# Shaping a minibinder against a bacterial VRR-NUC protein

The target is a bacterial protein containing a VRR-NUC domain. Its binding site is largely helical, with exposed aromatic side chains among charged ones, beside a loop rich in leucine and proline.

Target sequence: MAARWTLEDVRRIEARRIGRKLGLPEALPMPTEHEEQKALMDWWRWYAPACGLDERLLMAIPNAGKRSRATGRWFKAEGLRAGAPDLLLAVPRGRRHGLFVENKRRTGGRVSGEQEDMLALLAAQGYQVTVCRGWDEARATIQQYMEAES

The starting minibinder, 77 residues long: MSSSSSSEDSEEFLDVANFLFEYMVFSRSIDDVEKIRDFFRDAARSSGSNEGRSTFVRLEARASRRLRELRRRQRRQ

Co-folded model of the target and the binder:
Amino acid sequence: MAARWTLEDVRRIEARRIGRKLGLPEALPMPTEHEEQKALMDWWRWYAPACGLDERLLMAIPNAGKRSRATGRWFKAEGLRAGAPDLLLAVPRGRRHGLFVENKRRTGGRVSGEQEDMLALLAAQGYQVTVCRGWDEARATIQQYMEAES
Amino acid sequence: MSSSSSSEDSEEFLDVANFLFEYMVFSRSIDDVEKIRDFFRDAARSSGSNEGRSTFVRLEARASRRLRELRRRQRRQ
Repeated sequence: MAARWTLEDVRRIEARRIGRKLGLPEALPMPTEHEEQKALMDWWRWYAPACGLDERLLMAIPNAGKRSRATGRWFKAEGLRAGAPDLLLAVPRGRRHGLFVENKRRTGGRVSGEQEDMLALLAAQGYQVTVCRGWDEARATIQQYMEAES
Repeated sequence: MSSSSSSEDSEEFLDVANFLFEYMVFSRSIDDVEKIRDFFRDAARSSGSNEGRSTFVRLEARASRRLRELRRRQRRQ
């Protein structure tokens, strides 16, 4: 059966050829969730101006995650929500009021019941909500969101 | 046919930039990141559009910052 290539597939093949010409390895170290989110925010820093946007419109949402267990009770009184997604893109597009992204590691990470409940609540309010595994899925989601309604 | 190609360049440079970005931020090889920085520098100089040039200048600057981070990490060990 003949291969079926989209225009996007052809562009990805050309990008990989550039990597091979530069001698770049096929494999990279497995990043943590923090490293994935940092990479995404670094990507946004250069991508947002290309869209005419201030980089601050993509925001990390604090949550009652493991890194703040000792202070978790205190921050709940100030509005910290269990299951809140990691990121908000505060840019409306078409019918969508904004985009929430939950970042997970490329393997292993789970969406908890609290996260599922929160994502459903946000979707019901007219936000796009997406679970992404790794910075590149989150990048693609944001880029598609930004391109879809203009 | 070497006439204006600015509209065709804008979609292609994003794909290349996104692909190389992953290596730039996650590679621990100074040599690999230097090659990527040099690629962004050359791409900025050869871009047919101000938008493409501006993007690759920013990416070159980011790659330079990554190189400083990697070189600092090497010194701490």

Every structure and binding effect here is a computer prediction, with nothing measured. Each variant makes two substitutions in the parent sequence, meaning the best design so far. Residues belong to the binder unless identified as the target's.

## Helices 1 and 3

How does predicted affinity change with L14V and E22L? In helix 1, Leu14 rests on target Trp46 and Tyr47, while Glu22 touches target Leu28 and Trp135 and forms a salt bridge with target Arg106.

Predicted affinity falls, and no reliable bound arrangement emerges. Valine may be too short to reach the rings, and leucine cannot replace glutamate's polar interactions; either could be responsible.

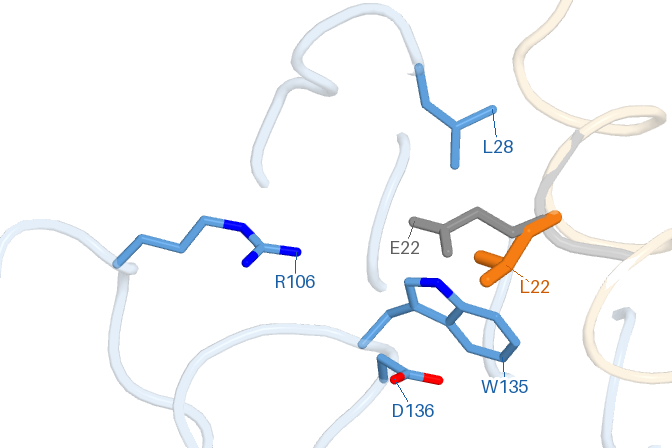
E22L is shown near target Leu28, Arg106 and Trp135, with the old side chain gray, the new one orange and target residues blue. Only one of the repeated predictions is pictured each time, with dashes for its possible hydrogen bonds; only those that persist from model to model count as bonds in the text.

Would F21M with Y23E mature affinity? Phe21 sits among target Asp42, Trp43, Trp46 and Trp135. Tyr23 lies against target Leu24, Pro25 and Leu28, hydrogen-bonding to the proline's backbone.

No, predicted affinity erodes badly, and the binder's placement becomes uncertain. Plausibly the tryptophans miss a flat ring, or the nonpolar loop accommodates a charge poorly.

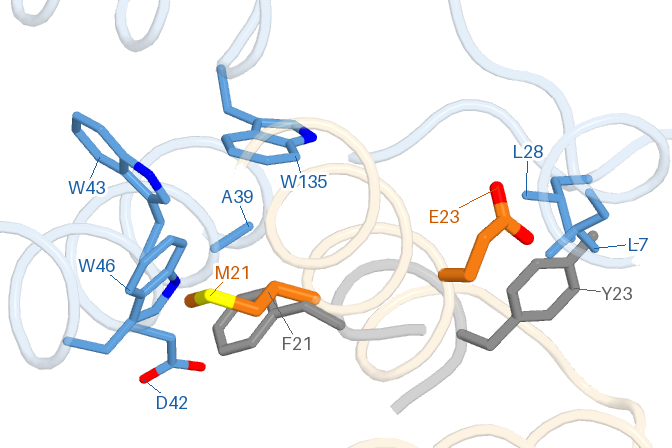
F21M and Y23E appear with target Leu28, Trp43, Trp46 and Trp135.

What should we expect from R58K and L59D? In helix 3, Arg58 contacts target Pro49, and Leu59 leans on target Trp46.

Binding is predicted to diminish greatly, with no dependable model of the complex. Lysine preserves the charge, so suspicion falls more on aspartate, which puts a carboxylate where leucine covers an indole ring.

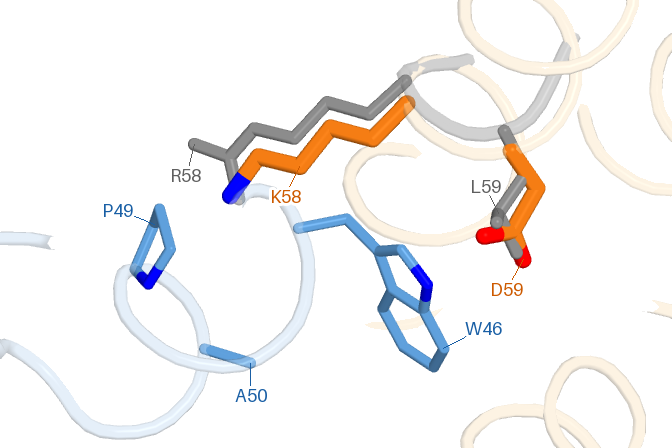
R58K and L59D are overlaid on the parent's pose, beside target Trp46, Pro49 and Ala50.

## Along the target's proline-rich loop

Is binding gained or reduced with Y23V and R28H? Tyr23 lies along target Leu24, Pro25 and Leu28, while Arg28, in the loop after helix 1, only grazes target Pro29 and Glu35.

It is gained, by a large predicted margin, and this variant becomes the parent sequence. Val23 keeps only target Leu28, His28 settles against target Pro29, and Asp32 picks up target Pro25. Tyrosine's hydrogen bond appears dispensable. A smaller side chain and a ring against proline may seat the loop better, though their contributions cannot be separated.

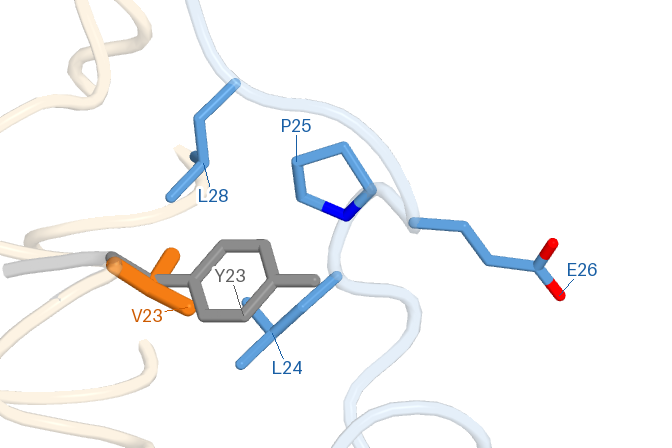
Y23V is shown beside target Leu24, Pro25, Glu26 and Leu28.

Suppose the parent sequence acquires F26Y and R62V: which way does binding move? Phe26 nestles among target Leu28, Pro31, Glu35, Ala39 and Trp135. Arg62 forms a salt bridge with target Asp42 but lies near the like charge of target Lys38.

Steeply downward, the prediction says, leaving no convincing docked structure. The added hydroxyl may not fit the pocket, or valine may cover too little surface from helix 3.

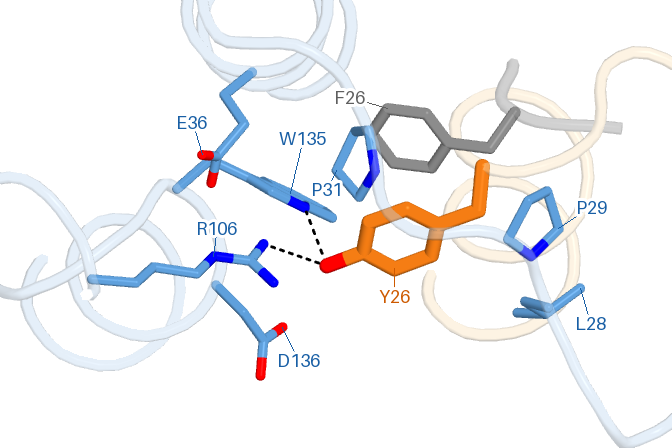
F26Y appears with target Leu28, Pro29, Pro31 and Trp135.

## Around the target's tryptophans

Do F21K and R65Y damage binding? Phe21 touches target Ala39, Asp42, Trp43, Trp46 and Trp135. Arg65 pairs with target Asp42, close to the positive target Lys38 and Arg45.

They do: predicted binding suffers severely, and the complex cannot be modelled with confidence. Burying lysine's charge in place of an aromatic ring seems costly, though the change at 65 may contribute.

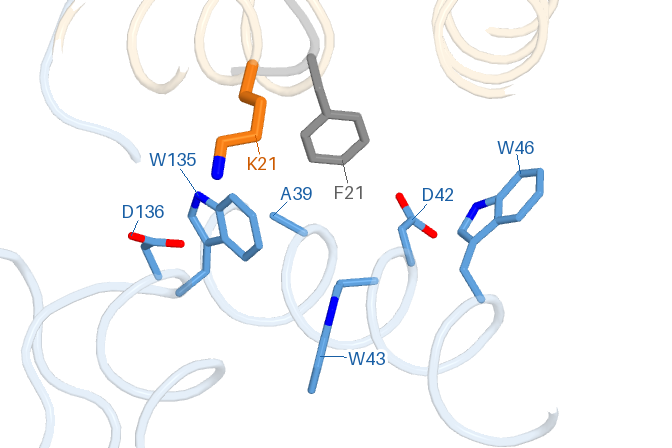
F21K is shown among target Asp42, Trp43, Trp46 and Trp135.

What happens to predicted affinity with L14F and N18D? Leu14 contacts target Trp46, Tyr47 and Gln143. Asn18 hydrogen-bonds to target Trp43 and Gln143 and rests against target Arg139.

Predicted affinity drops sharply, without a trustworthy structure to inspect. Phenylalanine may crowd its neighbours, and aspartate lacks the amide that lets asparagine both donate and accept hydrogen bonds.

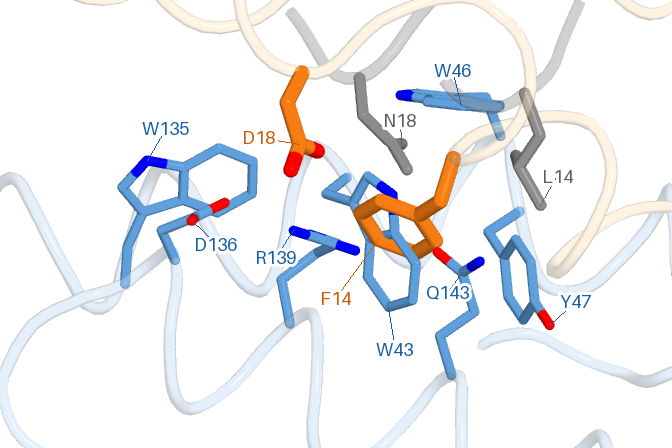
N18D and L14F are overlaid on the parent's pose, near target Trp43, Trp46, Tyr47 and Gln143.

Would D15N with R62F count as affinity maturation? Both old residues form salt bridges, Asp15 with target Arg11 and Arg62 with target Asp42. Each also sits near a like charge, target Glu8 and Lys38 respectively.

Yes, predicted affinity improves, and both substitutions carry forward. Asn15 makes no lasting contact here, while Phe62 spreads across target Asp42, Arg45 and Trp46. Broader packing and less repulsion probably outweigh the lost salt bridges, including the one from Arg65 to target Asp42.

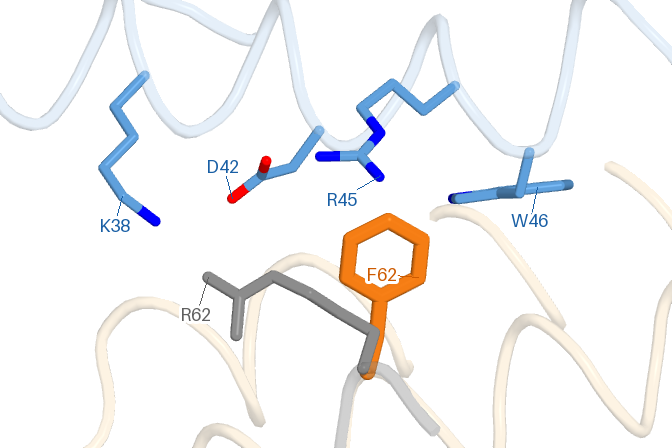
R62F appears beside target Lys38, Asp42, Arg45 and Trp46.

## Helix 1 and the N-terminal loop

What is the expected result of E8H and E22L? Glu8, in the N-terminal loop, has no regular partner. Glu22 touches target Leu28 and hydrogen-bonds to target Trp135, near the negative target Asp136.

Much weaker binding is expected. His8 stays free, and the binder's Leu22 contacts target Trp5 and Trp135 without the hydrogen bond. This suggests that nonpolar contact alone cannot replace glutamate here.

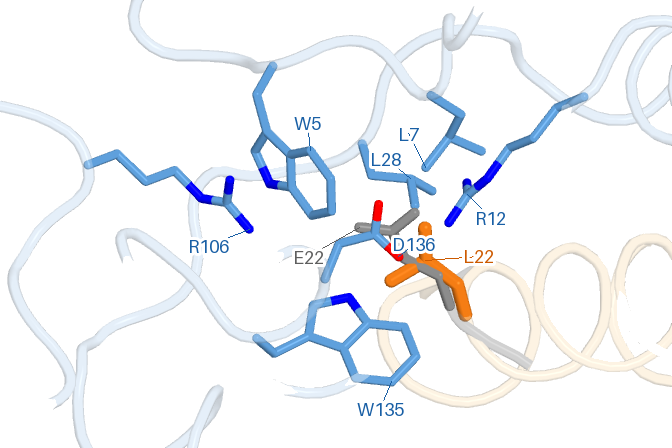
E22L is shown with target Trp5, Leu28, Trp135 and Asp136.

Do we gain or lose binding with E8L and F19Y? Glu8 makes no steady contact, and Phe19 touches only target Gly19.

We gain predicted binding, and this becomes the parent sequence. Leu8 remains unengaged, while Tyr19 covers target Ala15, Arg16 and Gly19. Small alanine and glycine leave room for a ring against the helix, making tyrosine the likelier contributor, though it is not tested alone.

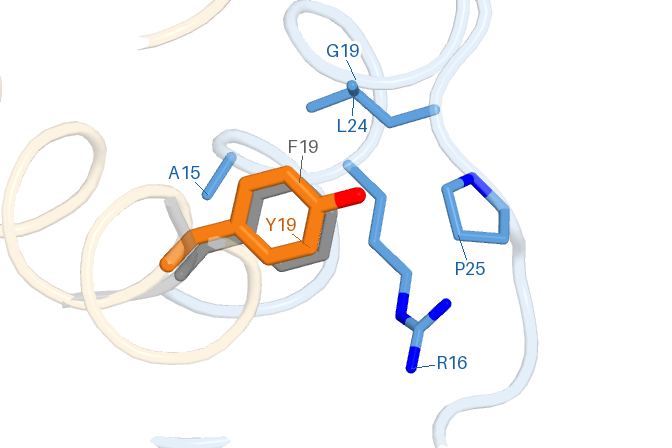
F19Y appears against target Ala15, Arg16 and Gly19.

## The aromatic core and its rim

If the parent sequence takes on F21M and L59A, where does binding go? Phe21 occupies the target's tryptophan cluster, and Leu59 covers target Trp46.

Far downward, by prediction, with no well-defined binding mode. Both substitutions trim side chains around target Trp46, which probably weakens the hydrophobic packing.

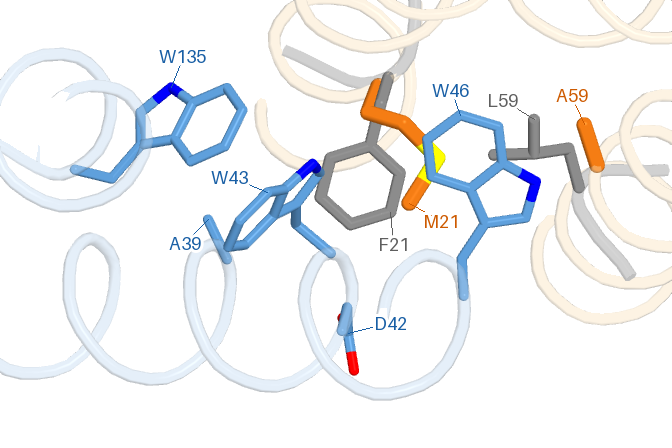
F21M and L59A are shown with target Trp43, Trp46 and Trp135.

Is binding harmed by S4F and L59A? Ser4 has no stable contact from its loop, while Leu59 lies on target Trp46.

It is, and the predicted loss is large. Phe4 finds target Tyr47 and Ala50, and Ala59 still touches target Trp46, but Phe21 leaves target Trp135, His28 leaves target Pro29 and Arg58 leaves target Trp46. The binder seems to shift, gaining peripheral contacts at the core's expense.

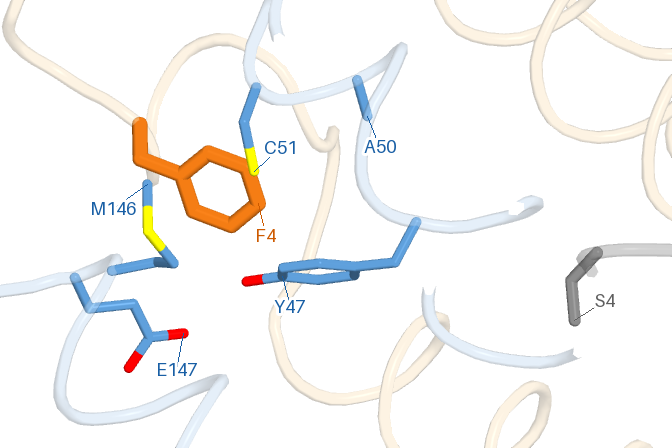
S4F appears near target Tyr47 and Ala50, with the parent overlaid on the variant's pose.

How does predicted affinity respond to E22S and L59A? Glu22 contacts target Leu28 and hydrogen-bonds to target Trp135; Leu59 meets target Trp46.

Predicted affinity falls a long way. Both smaller residues still touch their tryptophans, but Ser22 lacks the hydrogen bond and the leucine contact. Phe21 again parts from target Trp135, and Arg58 from target Trp46. The recurring shift suggests that leucine's bulk at 59 helps position the binder.

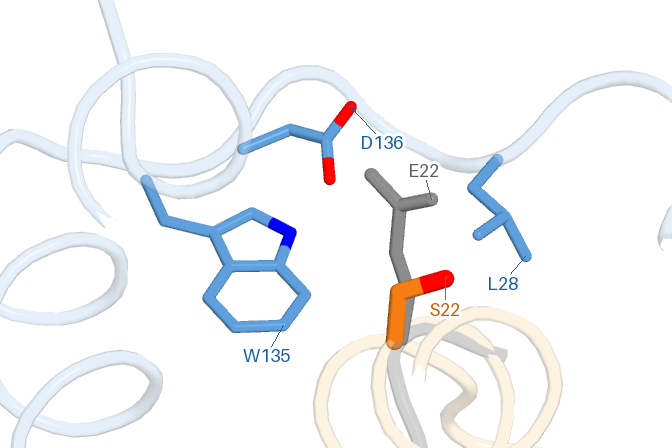
E22S is shown beside target Leu28, Trp135 and Asp136.

Could S4F with F21M mature affinity? Ser4 has no consistent partner, whereas Phe21 meets target Asp42, Trp43, Trp46 and Trp135.

No, computed affinity erodes heavily, and the docking is unreliable. Methionine is the likelier cause: although hydrophobic, its flexible chain cannot reproduce a rigid aromatic face.

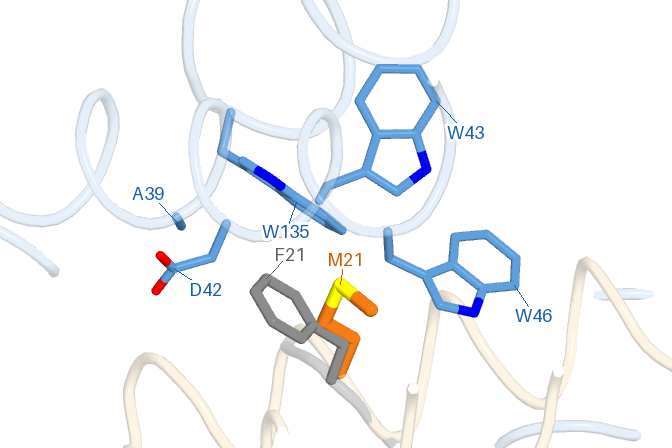
F21M appears among target Asp42, Trp43, Trp46 and Trp135.

What outcome should A17T and F26M bring? Ala17 sits against target Trp46, and Phe26 spans target Leu28, Pro31, Glu35, Ala39 and Trp135.

Greatly diminished binding is predicted. Thr17 holds no steady contact, Met26 keeps only target Pro31, and Leu14 and Asn18 lose interactions with target Gln143. Branched threonine may disturb a close fit, while methionine appears to fill the pocket poorly.

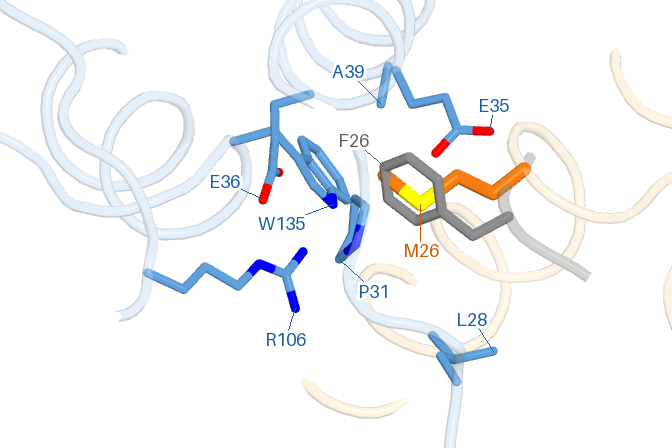
F26M is shown with target Leu28, Pro31, Glu35, Ala39 and Trp135.

## Along the length of helix 1

Is binding gained or reduced with E12Q and V25S? Glu12 has no persistent contact, and Val25 just brushes target Ala39.

Neither: predicted binding is about the same, and the parent sequence stays. Gln12 reaches target Arg11 as Glu11 loses its salt bridge there, possibly an even trade. Ser25 remains marginal to the interface.

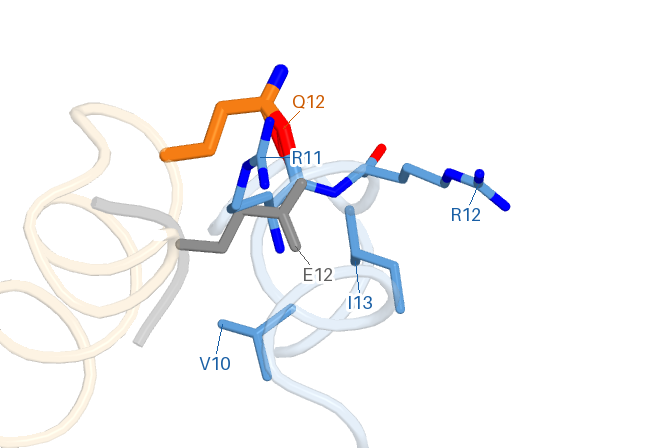
E12Q appears near target Val10, Arg11, Arg12 and Ile13.

Were the parent sequence to acquire E12Q and F21M, which way would binding move? Glu12 lacks a steady partner, and Phe21 lies among the target's tryptophans.

Sharply downward in the model, with no credible bound structure. Since E12Q is tolerated alongside V25S, the missing ring is the probable cause.

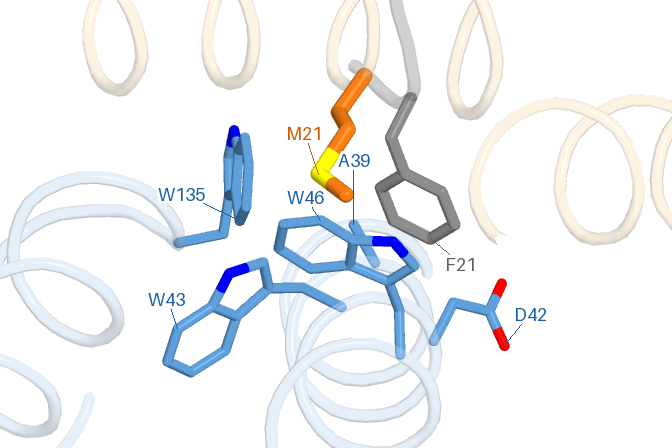
F21M is shown with target Ala39, Asp42, Trp43, Trp46 and Trp135.

Do S4F and E12Q damage binding? Neither Ser4 nor Glu12 touches the target consistently.

They do not; predicted binding is roughly stable, and the parent sequence is kept. Neither new residue makes a lasting contact. Their joint neutrality strengthens the inference that F21M causes the losses when paired with either.

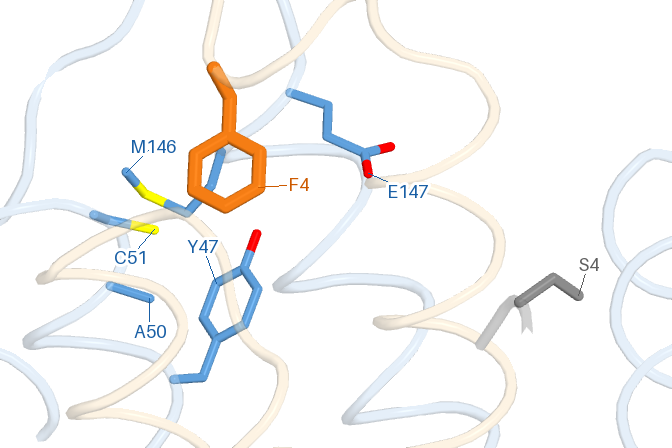
S4F is shown with target Tyr47 and Ala50, the parent being overlaid on the variant's pose.

## The whole interface

The best design carries E8L, D15N, F19Y, Y23V, R28H and R62F. Its interface is confidently modelled, and it is predicted to bind far better than the starting design.

Its sequence: MSSSSSSLDSEEFLNVANYLFEVMVFSHSIDDVEKIRDFFRDAARSSGSNEGRSTFVRLEAFASRRLRELRRRQRRQ

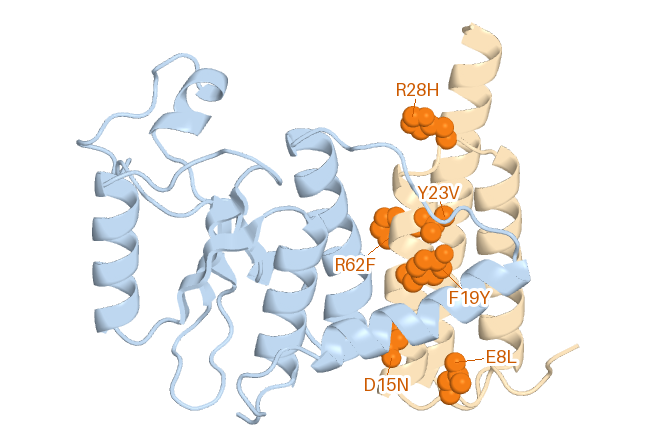
The final complex shows the target in pale blue, the binder in pale orange and the substituted side chains as orange spheres.

What, then, does this target want? The predictions favor phenylalanine at 21, within the target's tryptophan cluster, and at 26, between the target's loop and helices. Around target Trp46 they favor nonpolar side chains of matching size: Leu14, Ala17, Leu59 and Phe62. Polar groups suit positions with hydrogen-bond partners, Asn18 for target Trp43 and Gln143, and Glu22 for target Trp135. Tyr19 suits the target's first helix, while compact Val23 together with His28 suits its loop.

Positions 4, 12 and 25 appear more forgiving, and the salt bridges from 15 and 62 expendable. Allowing that every substitution is tested in a pair, the predictions argue against removing the rings at 21 or 26, shrinking Leu59, replacing Glu22 with leucine or serine, and introducing charge at 18, 21 or 59.